User: The target is a peptidase from a viral metagenome, possibly just one domain of it, and the binder is an antibody Fv.

Target: MLLKPGIDFSRLSQDCRRSLPTVAAVYAEYGLQFVITSMNDRDHGAGSLHYSNDAYDVGLARRSALLPGFFDDHADNRIEWSLIEFEIYERIKKKIGPGFDVVRESDHIHIEFDPK

Starting design: VH: QVQLQQSDAELVKPGASVKISCKASGYVYTLNIMHWVKQKPEQGLEWIGYILFGVGSAKYNEKFKGKATLTADKSSSTAYMQLNSLTSEDSAVYFCKMKSGQYWGQGTTLTVSS VL: DIVMTQSQKFMSTSLGNRVSVTCKASQNVNDFLAWFQQKPGQSPKTLIYSASKRYSGVPDRFTGSGSGTDFTLTINNVQSEDLAEYFCQQYSNLPFTFGGGTKLEIK

The predicted pose of the binder on its target:
Amino acid sequence: MLLKPGIDFSRLSQDCRRSLPTVAAVYAEYGLQFVITSMNDRDHGAGSLHYSNDAYDVGLARRSALLPGFFDDHADNRIEWSLIEFEIYERIKKKIGPGFDVVRESDHIHIEFDPK
Amino acid sequence: QVQLQQSDAELVKPGASVKISCKASGYVYTLNIMHWVKQKPEQGLEWIGYILFGVGSAKYNEKFKGKATLTADKSSSTAYMQLNSLTSEDSAVYFCKMKSGQYWGQGTTLTVSS
Amino acid sequence: DIVMTQSQKFMSTSLGNRVSVTCKASQNVNDFLAWFQQKPGQSPKTLIYSASKRYSGVPDRFTGSGSGTDFTLTINNVQSEDLAEYFCQQYSNLPFTFGGGTKLEIK
């Protein structure tokens, strides 16, 4: 697991922290590390600027050390990479358990704890 | 440098099933994807679907759902396509391709004849 | 589905000439377009990806151009070994789709 600079991991809620091993395990099936790119959450119906610390965003470490020289930046690899990102998203949704919402966005996966 | 070796041509009766294999030379990574393509002489090329070697998940062109089943065995570097309930419309050459189409198999000719 | 149209089904030329094979997409595919060559009795071979980029080992006489909906494969200084059928393919959206092909004949 990698953190983007400026992220304060200590503020993530206990419920969200418990989900991280599941996310790590899914990425590891693909020989990848994931990067926490944001701990901004979506407003859970409040419309507030408050962060509940019940959400985090993850990205792919596209230059994972487990896959040296396999992926370059040409367009065909980008399409294959998008297919891999979709597969990871689907497996996280399946494995993360109840109480979590998993949302695929254009450049990250948003994970939030929102029971019921 | 990857070479893709497909199984031999098949001649079968309508209603049968066949399983076409595609073996990649060398190591196959978890993130490697095998695509399958159908070619008929006057109808061109059609994309059937893909399979991820590591986790074994597949995506299908809607046109081939129920017709084709894709599987893979990472330890043997081999992908498989099973075609069910064969009709004369399934007679074609089937190709596997890998690494964004940089590598293609030699093709497997399927003939469905009564 | 995105329809890929190659309006020229057959083309005939002489050695050393320049030919252009065209491909039109029914909607914008940006530069997510590949060109394939299939020689008689052989499997396809990818020549061009990202509309204009050659794969390793593809001769410089093959060039790809275009973006969006209109694409061209140009073969300069046509050689006898260029006798083949040429297909475009979009990979912008699933399902991936191919053009109908253009057969190049060499006198």

How does the antibody sit?

Reply: Structures and binding changes here all come from a prediction model's assessment of the interface, with nothing measured experimentally. Numbering runs sequentially along each chain.

Heavy Leu31 nestles among target Tyr30, Leu32, Leu67, Phe70, Trp81 and Ile84. Along a target helix, heavy Ile33 rests on Glu80 and Leu83, while heavy His35 and Ser57 hydrogen-bond to Glu80 and Glu87, respectively. The light chain covers target Ile79 and the loop from His74 to Asp76.

User: What does heavy p.His35Ser do?

Reply: It is predicted to be harmless, with no gain. The shorter serine loses the hydrogen bond to target Glu80 and the pose shifts, bringing heavy Tyr29 onto target Phe70. That bond seems dispensable, and the starting design stays.

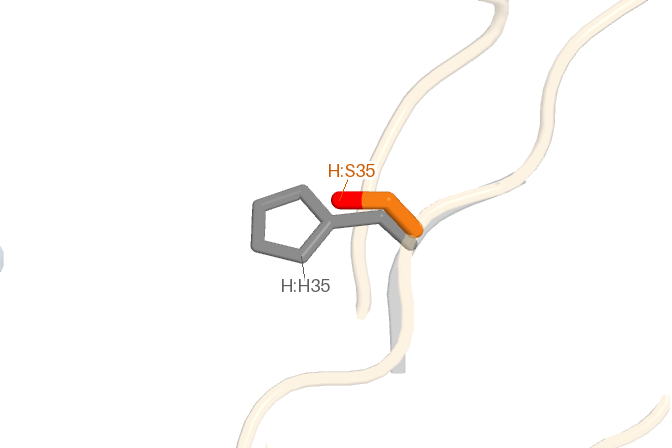
Heavy p.His35Ser, with the old binder laid onto the new pose; old side chains are gray, new ones orange and target residues blue, though none is close enough to draw here. Here and below, any dashes link polar atoms that lie close in one sampled model; the description keeps to bonds found in a majority of the models.

User: And heavy p.Leu31Tyr?

Reply: Affinity is expected to hold level. In a shifted pose, this CDR-H1 tyrosine meets target Tyr30, Gly31 and Phe70, giving up leucine's contacts with Leu32, Leu67, Trp81 and Ile84. The contacts don't explain why that costs nothing. Leucine stays.

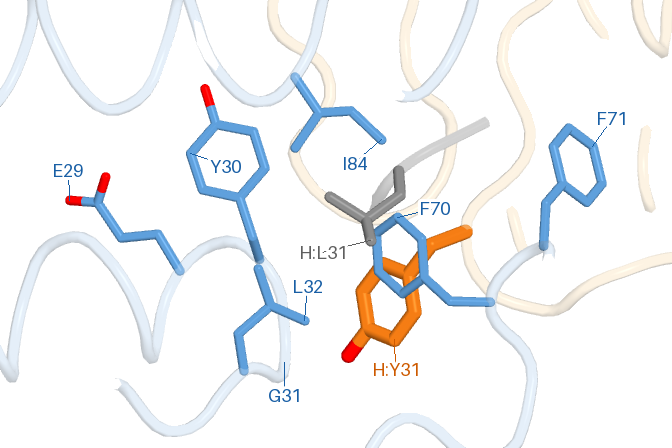
Heavy p.Leu31Tyr near target Tyr30, Gly31 and Phe70.

User: How about heavy p.Tyr50Glu/light p.Tyr49Arg?

Reply: The predicted effect is negative. Heavy Tyr50 lies against target Leu83 and light Tyr49 against target His74, but the variant has no reliable placement. Trading aromatic rings for charges may be costly, especially with a glutamate facing an acidic helix, though neither substitution is isolated. Both are dropped.

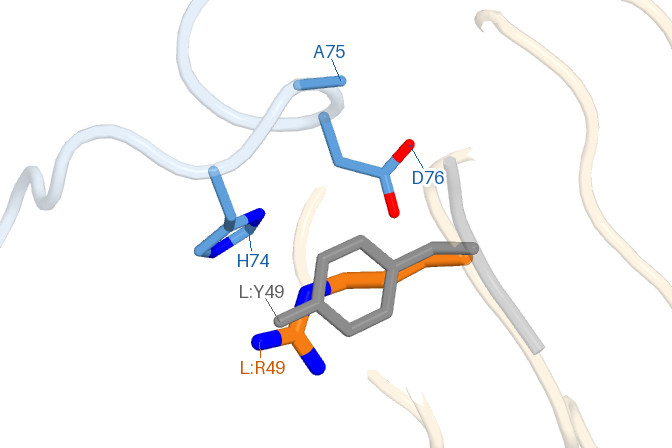
Light p.Tyr49Arg, laid onto the earlier pose, beside target His74, Ala75 and Asp76.

User: What about heavy p.Ser100His/light p.Tyr49Thr?

Reply: By the model, this variant is about as likely to bind, and it is not kept. Heavy position 100, in CDR-H3, leaves target Asp76 and only grazes Glu80. Light position 49, in the framework, moves from target His74 to Ile79, so its ring appears optional.

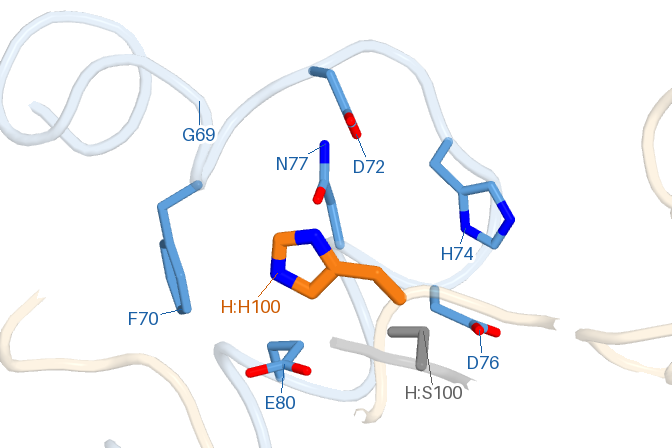
Heavy p.Ser100His near target Asp76, Asn77 and Glu80.

User: And heavy p.Tyr29Ser/heavy p.Ile33Leu/light p.Tyr55Phe?

Reply: The predicted effect is neutral. Heavy Leu33 retains target Glu80 and Leu83 and adds a backbone hydrogen bond with Glu80. Heavy Ser29 only brushes target Leu67, where tyrosine packs, and light Phe55 lacks the hydroxyl that bonds to target Asp76. Gains and losses may cancel; none of these carries forward.

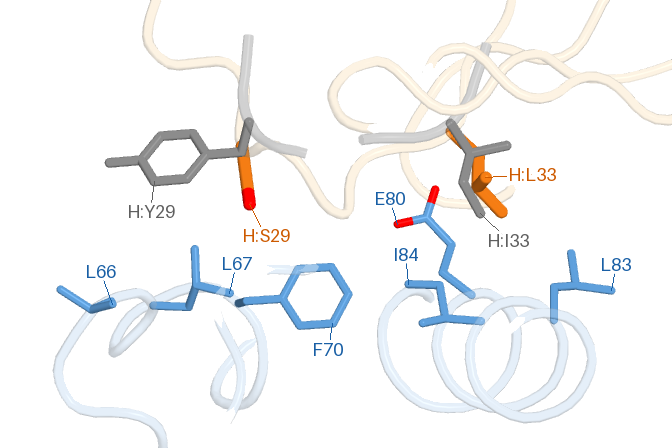
Heavy p.Tyr29Ser/p.Ile33Leu with target Leu67, Phe70, Glu80 and Leu83.

User: What happens with heavy p.Leu31Asp/heavy p.Val55Asp/light p.Phe32Tyr?

Reply: This is expected to reduce affinity and is discarded. No trustworthy pose emerges. Heavy Leu31 and Val55 both pack against target Tyr30, while light Phe32 has no stable contact to lose. Burying carboxylates on a greasy patch is a plausible cause, but the substitutions cannot be separated.

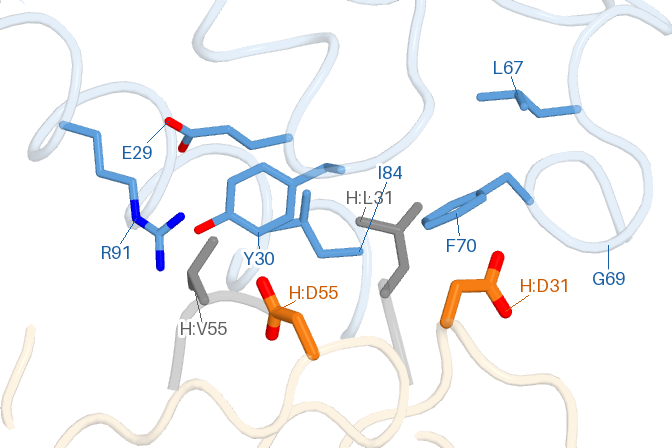
Heavy p.Leu31Asp/p.Val55Asp near target Tyr30, Leu67, Phe70 and Ile84.

User: And heavy p.Leu52Asp/p.Lys99His?

Reply: The variant is less likely to bind, by the model, so the starting design stands. Originally heavy Leu52 skims target Ile84 and Glu87, and heavy Lys99 skims target Phe70; afterward the placement is too uncertain to read. Aspartate might repel Glu87, and losing lysine's charge could also matter near this acidic surface.

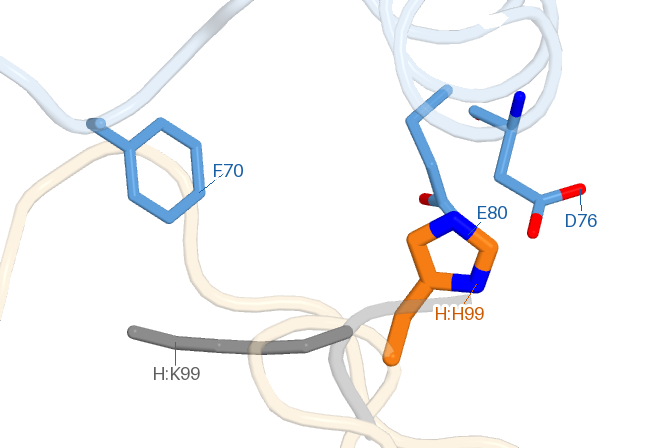
Heavy p.Lys99His, laid onto the earlier pose, near target Phe70, Asp76 and Glu80.

User: How does heavy p.Val55Ile/light p.Tyr91Phe fare?

Reply: No real change in affinity is expected. Heavy Ile55 still rests on target Tyr30, and light position 91 keeps target Ile79 while exchanging Ala75 for Leu83. The pose shifts, but both side chains remain suited to hydrophobic packing. Neither is adopted.

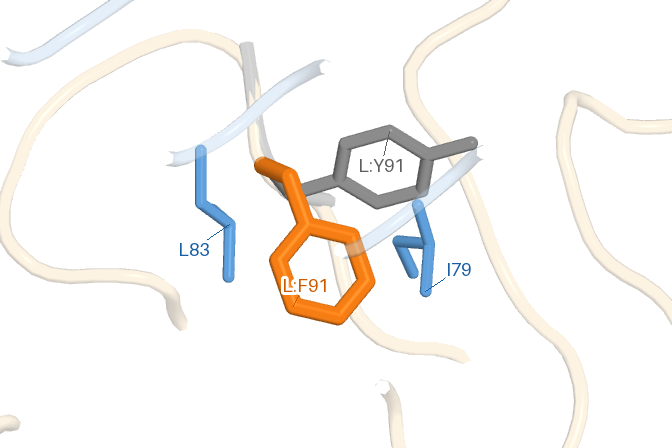
Light p.Tyr91Phe, with the old binder laid onto the new pose, beside target Ile79 and Leu83.

User: What of heavy p.Tyr29Gly/heavy p.Lys99Gly/light p.Tyr55Phe?

Reply: These are predicted to be harmless together, but are not retained. Heavy position 29 loses target Leu67, light position 55 loses its bond to target Asp76, and heavy Gly99 hardly reaches target Glu80 in the shifted pose. Those tyrosine contacts and the lysine's charge seem nonessential here.

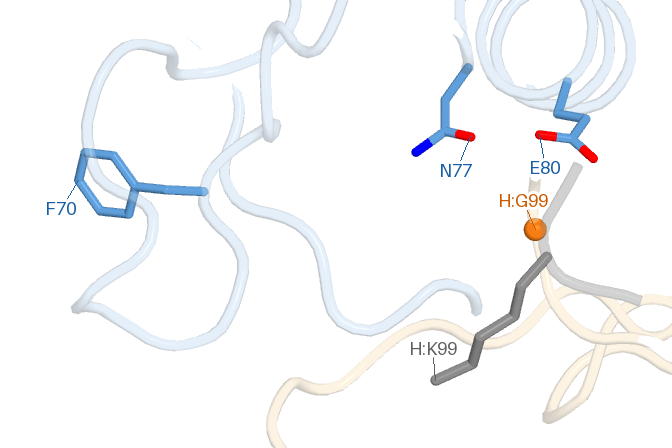
Heavy p.Lys99Gly near target Phe70, Asn77 and Glu80.

User: And heavy p.Thr30Arg/p.Asn32Asp?

Reply: The pair is expected to enhance affinity and becomes the best design so far. Where heavy Thr30 leans on target Tyr30, the longer arginine hydrogen-bonds to the backbone of target Glu29. Heavy Asp32 lightly touches target Phe70, as asparagine does, and now His74 too. Heavy Ser100 trades packing on target Asp76 for hydrogen bonding with Glu80. The new bonds may explain the gain, though neither substitution earns the credit alone.

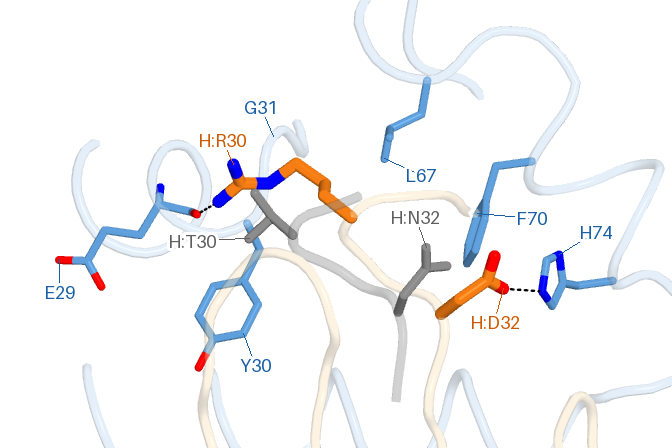
Heavy p.Thr30Arg/p.Asn32Asp with target Glu29, Tyr30, Phe70 and His74.

User: On that background, what does heavy p.Ser100Asn do?

Reply: Its predicted effect is neutral, so serine stays. Asparagine gives up hydrogen bonding to target Glu80 and settles against Ile79, apparently an even exchange.

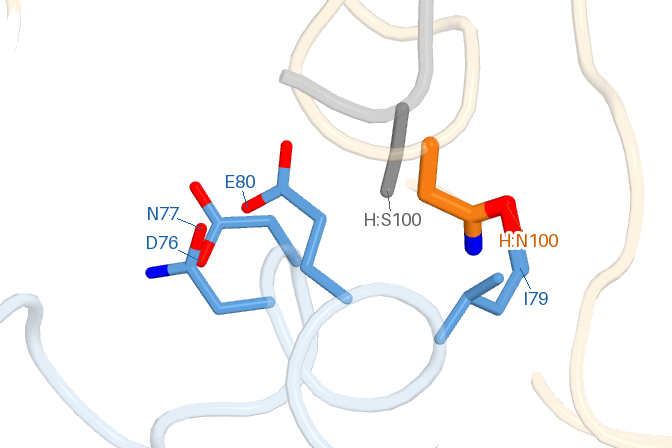
Heavy p.Ser100Asn near target Ile79 and Glu80.

User: And heavy p.Ile33Phe?

Reply: This substitution is predicted to be helpful, and it joins the best design so far. Phenylalanine keeps isoleucine's contacts with target Glu80 and Leu83 and also reaches Phe70 and Ile84. The broad ring probably covers hydrophobic surface that the smaller side chain leaves open.

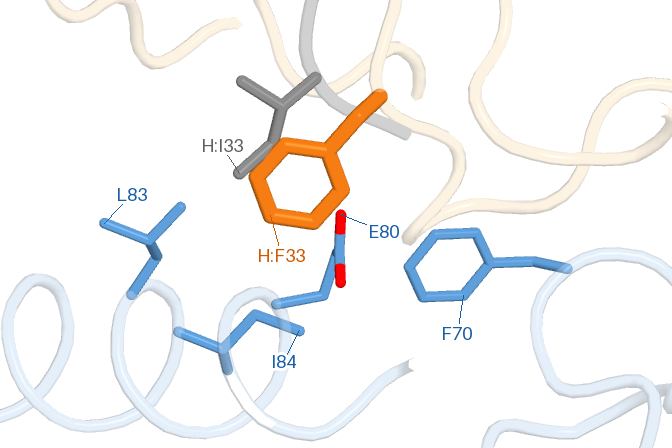
Heavy p.Ile33Phe among target Phe70, Glu80, Leu83 and Ile84.

User: What about heavy p.Met34Phe/p.Tyr50Thr/p.Lys99Arg?

Reply: The predicted effect is positive, and all three carry forward. Heavy Arg99 packs against target His74, whereas lysine only grazes Phe70 and Glu80. Heavy Thr50 surrenders tyrosine's packing on target Leu83 and its bond to Glu87, and heavy position 34 has no lasting target contact either way. Elsewhere, heavy Tyr29 gains hydrogen bonds to target Asp73 and the Gly69 backbone, while heavy Lys59 loses a salt bridge to target Glu90. A closer fit around target Gly69 to His74 may outweigh the losses, but no single substitution can be credited.

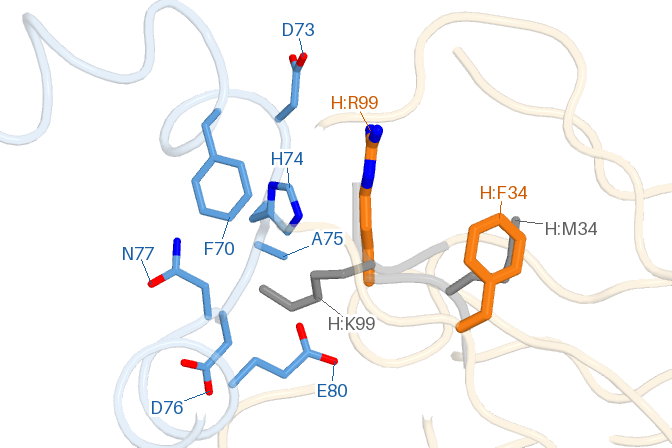
Heavy p.Met34Phe/p.Lys99Arg near target Phe70, Asp73, His74 and Glu80.

User: And heavy p.Ser100Asn/light p.Asn30Tyr/light p.Lys53Asn?

Reply: Binding is about equally likely, by the model, and the set is not kept. Heavy Asn100 preserves the hydrogen bond serine now makes to the target Asp76 backbone. Neither light position engages the target before or after.

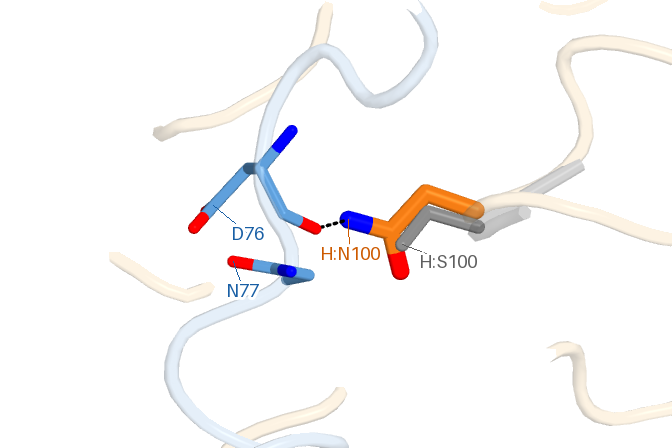
Heavy p.Ser100Asn beside target Asp76 and Asn77.

User: How about heavy p.Val28Ile?

Reply: It is predicted to make little difference, so valine remains. Neither side chain holds a contact with the target, which probably leaves the extra carbon nothing to do.

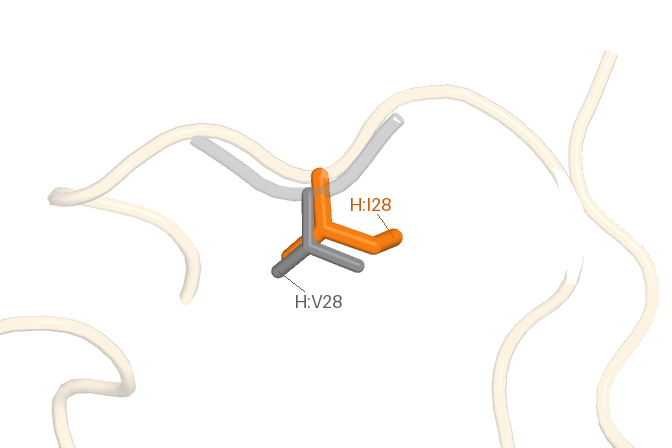
Heavy p.Val28Ile, with no target residue close enough to draw.

User: And heavy p.Val28Ile/heavy p.Ser100Asn/light p.Lys53Asn?

Reply: Expected affinity is essentially unchanged, and the variant is set aside. Heavy Asn100 matches serine's bond to the target Asp76 backbone, while the other positions stay out of contact.

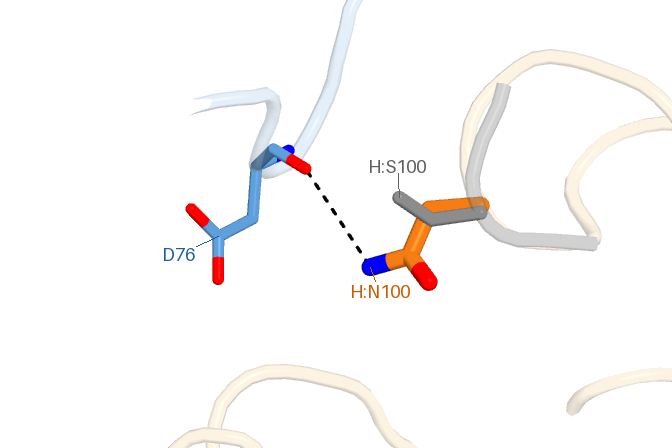
Heavy p.Ser100Asn beside target Asp76.

User: Which design is best overall?

Reply: The one carrying heavy p.Thr30Arg/p.Asn32Asp/p.Ile33Phe/p.Met34Phe/p.Tyr50Thr/p.Lys99Arg, with the light chain unchanged. It is far more likely to bind than the start, by the model, although confidence in its interface is only moderate.

Final design: VH: QVQLQQSDAELVKPGASVKISCKASGYVYRLDFFHWVKQKPEQGLEWIGTILFGVGSAKYNEKFKGKATLTADKSSSTAYMQLNSLTSEDSAVYFCKMRSGQYWGQGTTLTVSS VL: DIVMTQSQKFMSTSLGNRVSVTCKASQNVNDFLAWFQQKPGQSPKTLIYSASKRYSGVPDRFTGSGSGTDFTLTINNVQSEDLAEYFCQQYSNLPFTFGGGTKLEIK

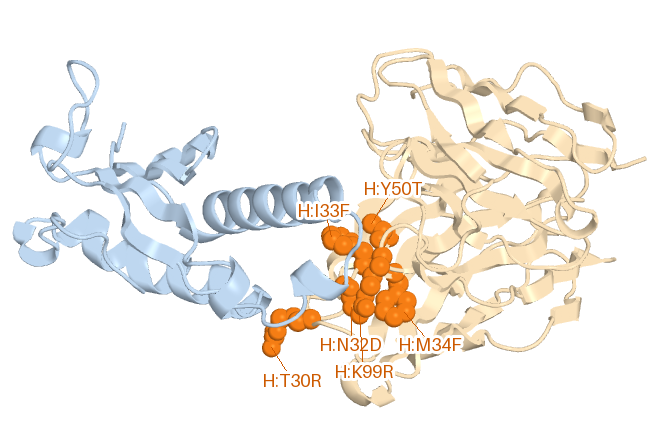
The whole final complex, with the target pale blue, the binder pale orange and side chains that differ from the start as orange spheres.

User: What does this target want from a binder?

Reply: The predictions favor a hydrophobic center supplied by CDR-H1: leucine, or equally tyrosine, at heavy 31 against target Tyr30 and Phe70, and phenylalanine at heavy 33 over target Leu83 and Ile84. The latter is the only gain traced to one substitution. Nonpolar heavy Leu52 and Val55 also cover target Tyr30, and light Phe32 and Phe96 cover target Ile79.

Around that center, they favor polar partners. Heavy Arg30 bonds to the target Glu29 backbone, while heavy Asp32 and Arg99 meet target His74, each introduced alongside other changes. Heavy Ser57 and Lys59 engage target Glu87, light Tyr91 bonds to target Asp76, and light Asp31 pairs with target Arg78. Heavy 100 accepts serine or asparagine.

They argue against acidic side chains at heavy 31, 50, 52 and 55, facing the hydrophobic patch or the acidic helix, although that warning rests on combined substitutions. Changes away from the contact surface, as at heavy 28, offer little predicted benefit by themselves.